# Reading a helical surface: residue-level lessons from a minibinder for a DUF892 family protein

An arginine stands out on the target's binding surface. It is a long, positively charged side chain on a helix, so it can pair with acids and also offer its carbon chain for packing. The target is a DUF892 family protein from Gemmatimonadales bacterium, and the binder is a 63-residue minibinder. The structures and the outcome of every trial below are computed, not measured in a laboratory.

Target sequence: MMTQEALGTYLNDHLAGSITAVEVLERAIESSEGSPLQSFLSELLEAIEDDQDLLRHLLKRIGVAESPLKKAGAWLAEKAGRPKLRDSGNPAAIGRLEMLEMLATGIYGKLALWRSLEVAASRHPELGDLDFEGLQRRAKEQHDSVEIHRLAAAREAL

Starting binder sequence: MDNEDMREIFKIVVRHDYRSRRAALEGLKAAAGGERAEEIQRQIDALDRAYVRAMAAVDERWS

Predicted complex (target, then binder):
Amino acid sequence: MMTQEALGTYLNDHLAGSITAVEVLERAIESSEGSPLQSFLSELLEAIEDDQDLLRHLLKRIGVAESPLKKAGAWLAEKAGRPKLRDSGNPAAIGRLEMLEMLATGIYGKLALWRSLEVAASRHPELGDLDFEGLQRRAKEQHDSVEIHRLAAAREAL
Amino acid sequence: MDNEDMREIFKIVVRHDYRSRRAALEGLKAAAGGERAEEIQRQIDALDRAYVRAMAAVDERWS
């Protein structure tokens, strides 16, 4: 079934991104004790973990093995290796801005995932019980919340 | 969060991206033959060098 294989590959791509996001968030939460940011990042982590569990359930339901190591997160390595043009003399603030930007981009990708699955649902009965409206709404709310913090970090860094 | 925190966070990002890209290239190489496999190996070698540079850049940026 070529369409089940493509769906599995797509789900695994997003699973791989979520694994990176979870590890980044765990490290950032550890480093933000005593800050309002910690509470926000903790709530975001819980939401991302819920969606990660959903991805794993969907892969199991369609009979596709988890294979997150086969995914390419191509542009993040390029951004991490970029020259010092972003150094403003407050490198930690620049780092927070870039971290939040990466998370916002990843959540926007999650919104795209739910939209894609909604379109695909007519061809994949296994997706038929998903609350696509709820998933999309929550992803948009999460993105908007990260954006508030990202802009605050931008004010500090730029 | 301070410079050390940012350094460690961005090393996580670089490591995951590198592992993902390398695994994809290794899969493509295993499926290919001859000249195509050699071309993919050159891409793997370039990626390995880029990884070393990216890690050094993270160290320098948040030193």

That arginine is the target's Arg27. In the starting design, binder Asp5 forms a salt bridge with it, while binder Glu8, Ile9 and Ile12 pack against it. Further along, binder Met6 and Phe10 pack on target Gly95, and binder Trp62, on the second helix, covers target Pro91. Each candidate below changes the incumbent, the best design so far, and replaces it only if it ranks higher.

## p.Ser20Met

Ser20 sits on the binder's first helix, where it only grazes target Leu69, a loop residue. The mutation swaps a small polar side chain for a long, flexible, nonpolar one.

The candidate ranks much lower, and the incumbent stays. The model finds no placement of this binder that it trusts, so there are no new contacts to read. A likely reason is size: methionine needs far more room than serine.

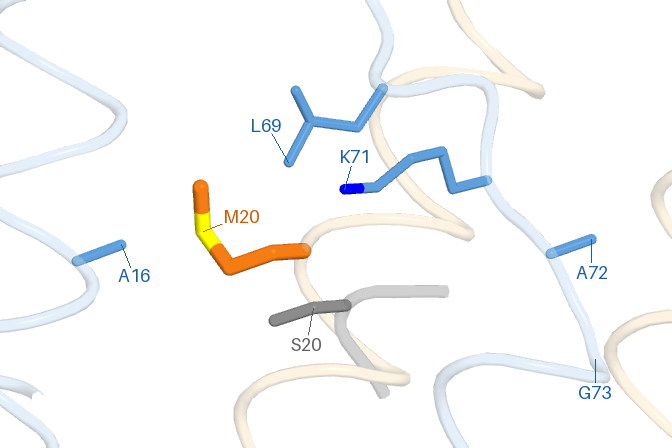
p.Ser20Met, with the old side chain in gray, the new one in orange and target residues, including Leu69 and Ala72, in blue. Each close-up shows one of several predicted models, with close polar atoms joined by dashes; the text goes by what most predictions agree on, which may be fewer bonds.

## p.His16Asn

His16, on the first helix, packs on target Thr20 and Glu23 and hydrogen-bonds to Glu23. Asparagine is smaller but still polar.

This candidate ranks higher and becomes the incumbent. Asn16 now hydrogen-bonds to both Thr20 and Glu23. The gain plausibly comes from a compact polar group that suits two polar target neighbors at once.

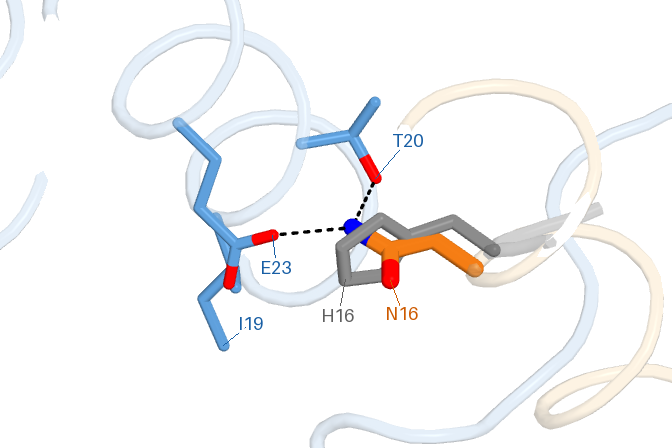
p.His16Asn beside target Ile19, Thr20 and Glu23.

## p.Phe10Ile

Phe10 lies on the first helix, packing on target Gly95, Glu98 and Met99. Isoleucine is also nonpolar, but it is smaller and has no aromatic ring.

Predicted affinity decreases sharply, and the incumbent is kept. The modelled complex loses any dependable arrangement. Perhaps isoleucine is too small to fill the space that the ring occupies.

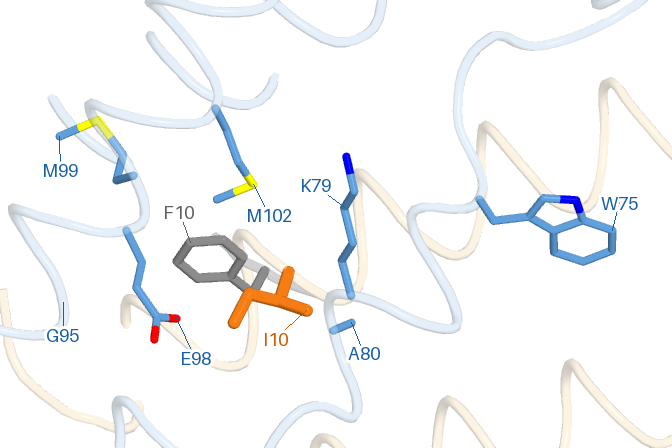
p.Phe10Ile, with target Gly95, Glu98 and Met99 among the residues drawn.

## p.Glu8Asn

Glu8 meets target Arg27 from the first helix, packing on it and forming a salt bridge. Asparagine is polar and slightly shorter, but carries no charge.

The candidate falls far below the incumbent, which remains in place. Again, no reliable pose emerges. The simplest inference is that a neutral side chain cannot replace the negative charge that pairs with arginine.

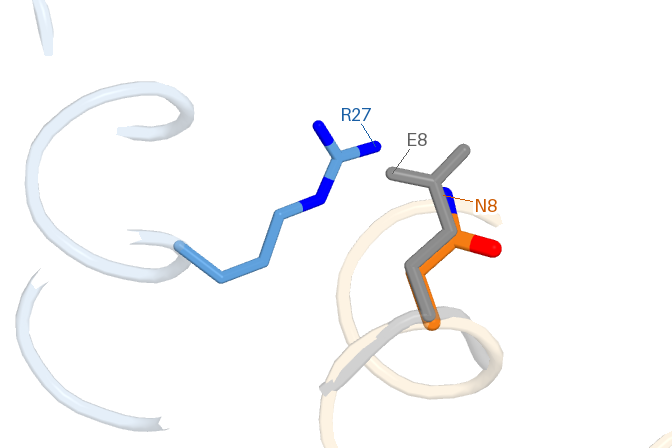
p.Glu8Asn opposite target Arg27.

## p.Asp17Val

Asp17, on the first helix, makes only slight contact with target Trp75 and Leu76. Valine removes its charge and adds a branched nonpolar surface.

The result is a much lower rank, so Asp17 is retained. Yet Val17 packs on target Gly73, which is more contact than the aspartate had. The listed contacts do not explain the drop.

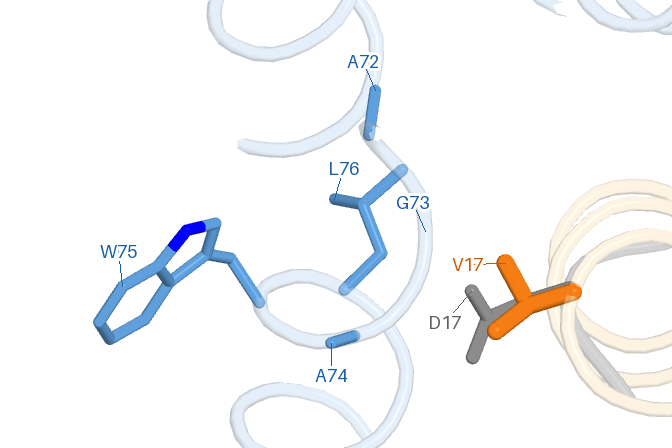
p.Asp17Val, shown with target Gly73, Trp75 and Leu76 among its neighbors.

## p.Ala23Leu

Ala23 lies further along the first helix and lightly touches target Leu69. Leucine extends the nonpolar side chain and brings more bulk to the same spot.

This candidate ranks lower, by a plain margin rather than a large one, and the incumbent holds. Leu23 does pack on Leu69, so closer contact alone earns nothing here. The larger side chain may cost more in fit than it returns.

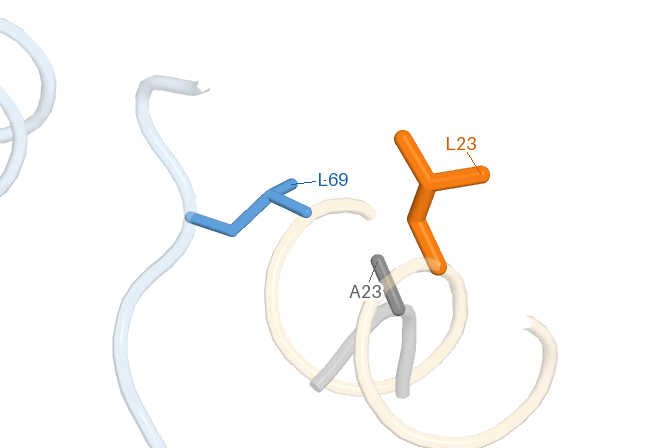
p.Ala23Leu next to target Leu69.

## p.Ser20Gly

Position 20 comes up again. In the incumbent, the Ser20 side chain packs on target Lys70 and hydrogen-bonds to its backbone. Glycine removes the side chain altogether, and it also tends to make a helix more flexible.

The candidate ranks higher and is carried forward. Gly20 only skims target Leu69 and Lys70, and binder Arg21 loses a hydrogen bond to the backbone of target Gly73. Elsewhere, Met1 gains packing on target Met99, Phe10 on Ala80 and Asn16 on Lys70. One reading is that a smaller residue here lets the rest of the binder settle more favorably.

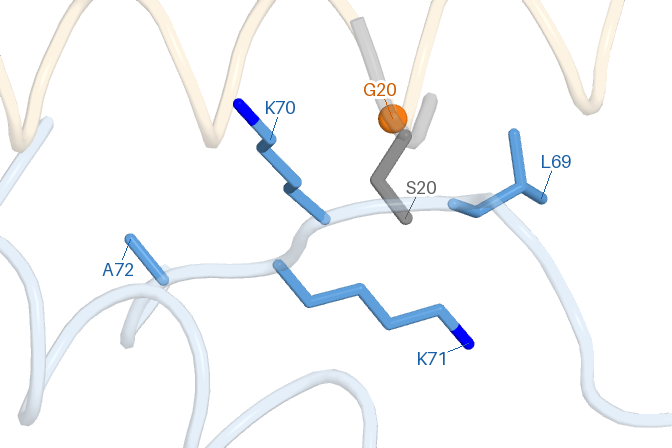
p.Ser20Gly near target Leu69, Lys70, Lys71 and Ala72.

## p.Phe10Thr

Phe10 now packs on target Ala80, Gly95, Glu98 and Met99. Threonine is much smaller, and its hydroxyl makes it partly polar.

Predicted affinity decreases by a large margin, and Phe10 stays. The binder shifts on the target, leaving Thr10 with a faint touch on Met102. Binder Met1 loses its backbone hydrogen bond to Arg96, Asn3 loses its bond to the backbone of Ala92, and Met6 no longer packs on Ala92. New packing by Met6, Asp17 and Arg21 does not rescue the rank. Threonine probably offers too little nonpolar bulk.

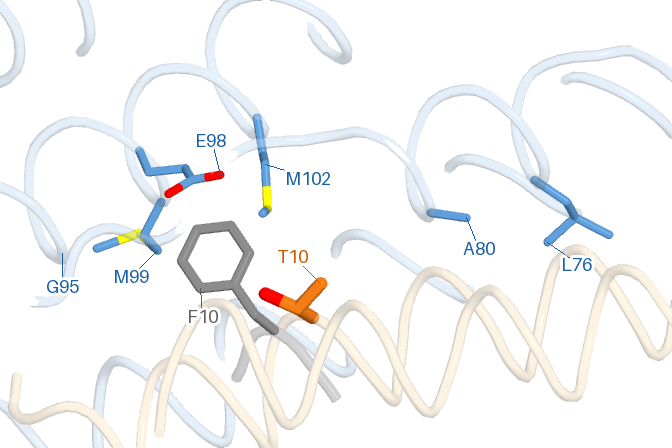
p.Phe10Thr, with target Ala80, Gly95, Glu98 and Met102 among the residues drawn.

## p.Arg61Phe

Arg61 belongs to the second helix. Its side chain forms a salt bridge with target Glu98 and hydrogen-bonds to the backbone of target Lys79. Phenylalanine offers an aromatic ring but no charge.

The candidate ranks far lower, leaving the incumbent unchanged. The predicted complex has no trustworthy pose. Losing the positive charge that pairs with Glu98 is a likely contributor.

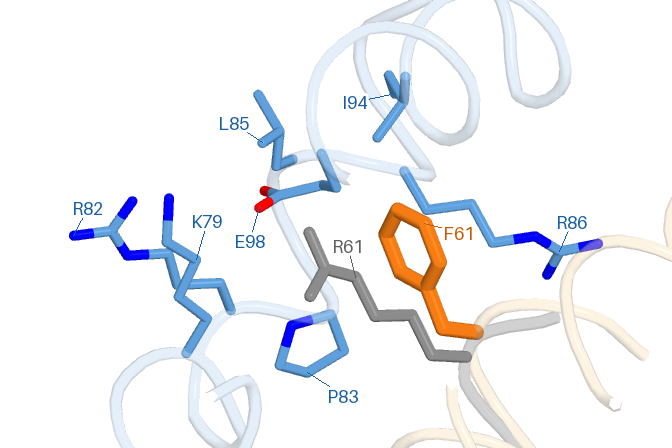
p.Arg61Phe, with target Lys79 and Glu98 among the surrounding residues.

## p.Trp62Phe

Trp62, near the end of the second helix, packs on target Pro91 and Gly95, and its side chain hydrogen-bonds to the backbone of Pro91. Phenylalanine keeps an aromatic ring but is smaller and cannot make that bond.

The candidate ranks higher and becomes the incumbent. Phe62 still packs on both Pro91 and Gly95, while the hydrogen bond is gone. The smaller aromatic side chain may simply fit this patch better, though the contacts do not prove it.

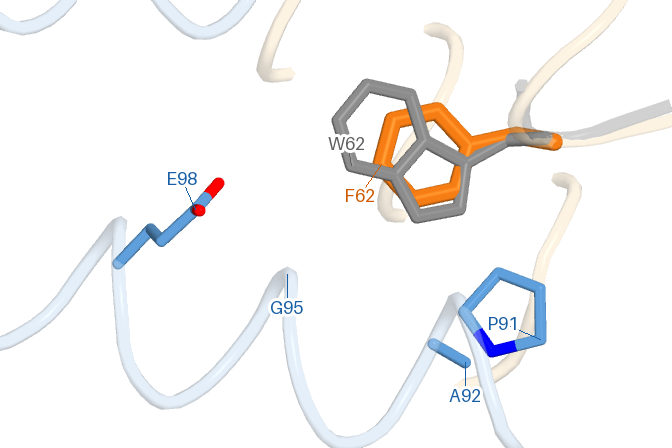
p.Trp62Phe against target Pro91, Ala92, Gly95 and Glu98.

## p.Val13Thr

Val13, on the first helix, packs on target Leu76 and Ala77. Threonine has a similar shape but exchanges a methyl group for a hydroxyl.

It ranks lower, and the valine remains. Thr13 keeps its packing on Leu76 but loses Ala77. Since the two side chains are close in size, the added polarity is the likelier problem beside these nonpolar residues.

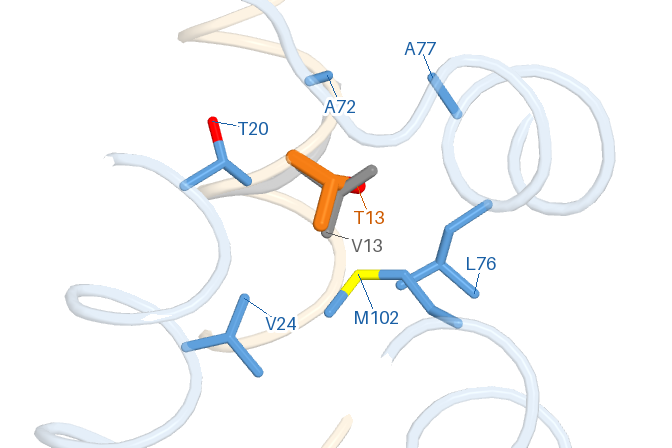
p.Val13Thr, with target Leu76 and Ala77 among the residues shown.

## p.Ile9Val

Ile9 packs on target Val24, Arg27, Ala28 and Met99 from the first helix. Valine keeps the nonpolar, branched character but is one carbon shorter.

The incumbent survives this comparison, as the candidate ranks lower. Val9 still packs on Val24, Arg27 and Met99, but not on Ala28. The missing carbon plausibly accounts for the lost coverage.

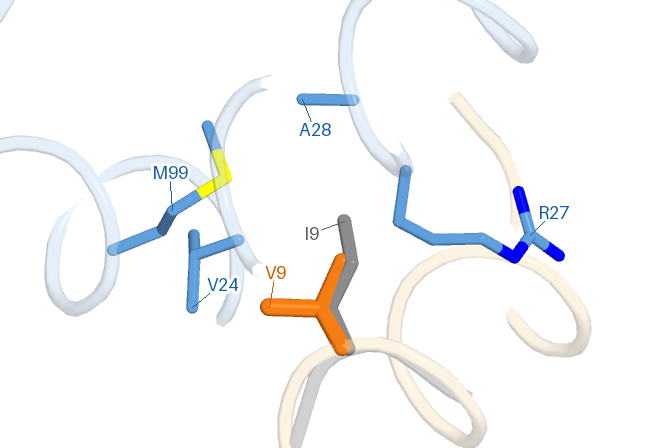
p.Ile9Val among target Val24, Arg27, Ala28 and Met99.

## p.Ala54Thr

Ala54 sits on the second helix and packs on target Gly81. Threonine is larger and adds a hydroxyl.

The two designs rank about level, so the incumbent is not replaced. Thr54 makes only marginal contact with target Ala77 and Gly81. This position seems to tolerate the change without rewarding it.

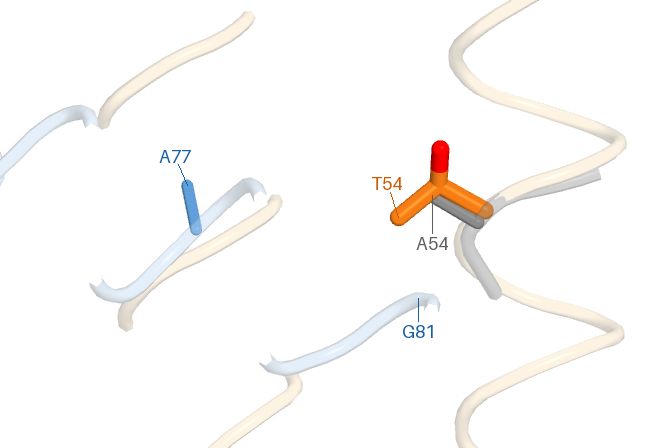
p.Ala54Thr by target Ala77 and Gly81.

## p.Phe62Met

Position 62 returns, with Phe62 packing on target Pro91 and Gly95. Methionine is nonpolar and flexible, but not aromatic.

Predicted affinity decreases greatly, and Phe62 stays. Met62 packs on Pro91 but no longer on Gly95, and binder Asp5 loses its hydrogen bond to target Ser31. Together with the tryptophan comparison, this suggests that an aromatic side chain suits the patch.

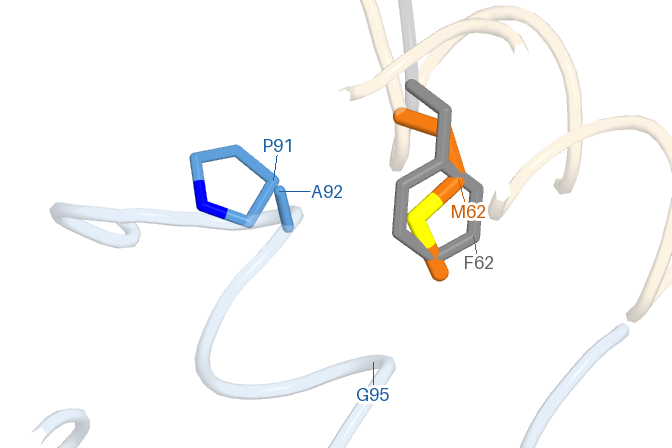
p.Phe62Met with target Pro91, Ala92 and Gly95.

## p.Asp2Asn

Asp2 is in the loop before the first helix and barely reaches target Ala92. Asparagine has nearly the same size but no charge.

Rank is essentially unchanged, so the incumbent stays. Asn2 has the same slight contact with Ala92, which fits a position where the charge matters little.

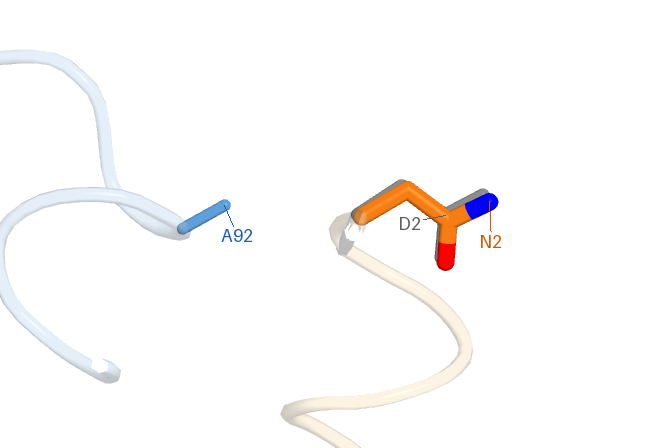
p.Asp2Asn close to target Ala92.

## p.Ala57Ile

Ala57, on the second helix, packs on target Gly81. Isoleucine adds considerable nonpolar bulk.

The candidate ranks far lower and is not carried forward. Ile57 still packs on Gly81, but binder Phe10 loses its packing on Ala80 and binder Val13 loses Ala77. The extra bulk may disturb the fit between the two proteins.

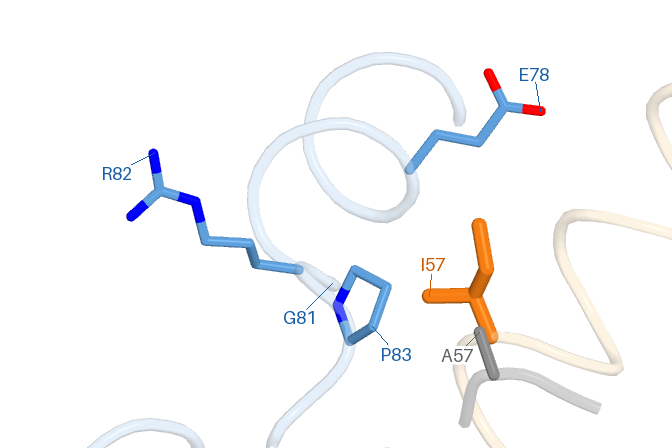
p.Ala57Ile near target Glu78, Gly81, Arg82 and Pro83.

## p.Met1Glu

Met1, in the opening loop, packs on target Ala28, Ser31 and Arg96, and its backbone hydrogen-bonds to Arg96. Glutamate replaces a nonpolar side chain with a negatively charged one.

The rank drops far below the incumbent's, and Met1 is kept. Glu1 holds no steady contact with the target, and Asp5 loses its hydrogen bond to Ser31. A charged side chain probably cannot replace methionine's nonpolar packing, even with Arg96 nearby.

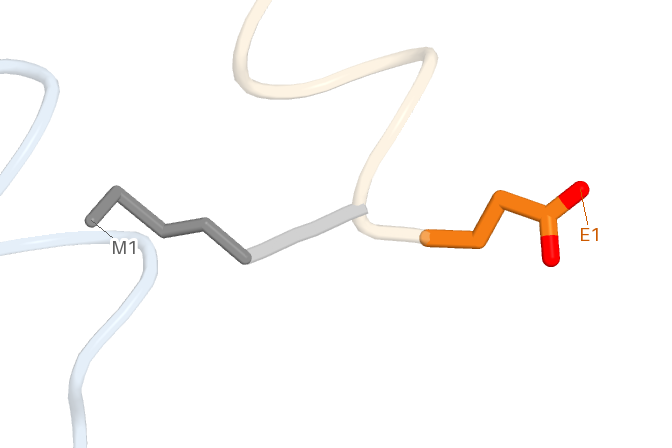
p.Met1Glu, with the old binder laid onto the new pose and no target residue close enough to be drawn.

## The design that stands

The overall best carries p.His16Asn + p.Ser20Gly + p.Trp62Phe and ranks far higher than the start.

Final binder sequence: MDNEDMREIFKIVVRNDYRGRRAALEGLKAAAGGERAEEIQRQIDALDRAYVRAMAAVDERFS

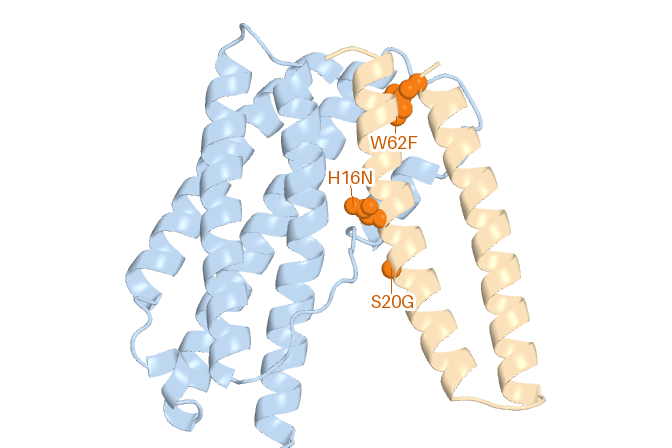
The whole final complex, with the target in pale blue, the binder in pale orange and the side chains that differ from the start as orange spheres.

## What this target wants from a binder

The predictions favor a first helix that combines nonpolar packing with well-placed charge. Position 10 wants phenylalanine, since both smaller replacements rank far lower. Isoleucine at 9 and valine at 13 are preferred to the alternatives tried, and in the loop before the helix, methionine at 1 outranks glutamate. For target Arg27, an acid at position 8 is preferred to a neutral amide; Asp5 also pairs with that arginine, though no candidate tests it directly. Position 16 favors a compact polar residue, asparagine, by Thr20 and Glu23.

On the second helix, arginine at 61 pairs with target Glu98, and an aromatic residue at 62 covers Pro91 and Gly95, with phenylalanine ahead of tryptophan and methionine far behind.

At several positions, the predictions favor avoiding bulk. Glycine leads at 20, near target Leu69 and Lys70, and alanine is preferred at 23 and 57. Aspartate at 17 is also best kept, for reasons the contacts leave open. Positions 2 and 54 appear tolerant of the changes tried. More contact at one residue does not guarantee a higher rank: what seems to matter is whether the whole predicted interface stays together.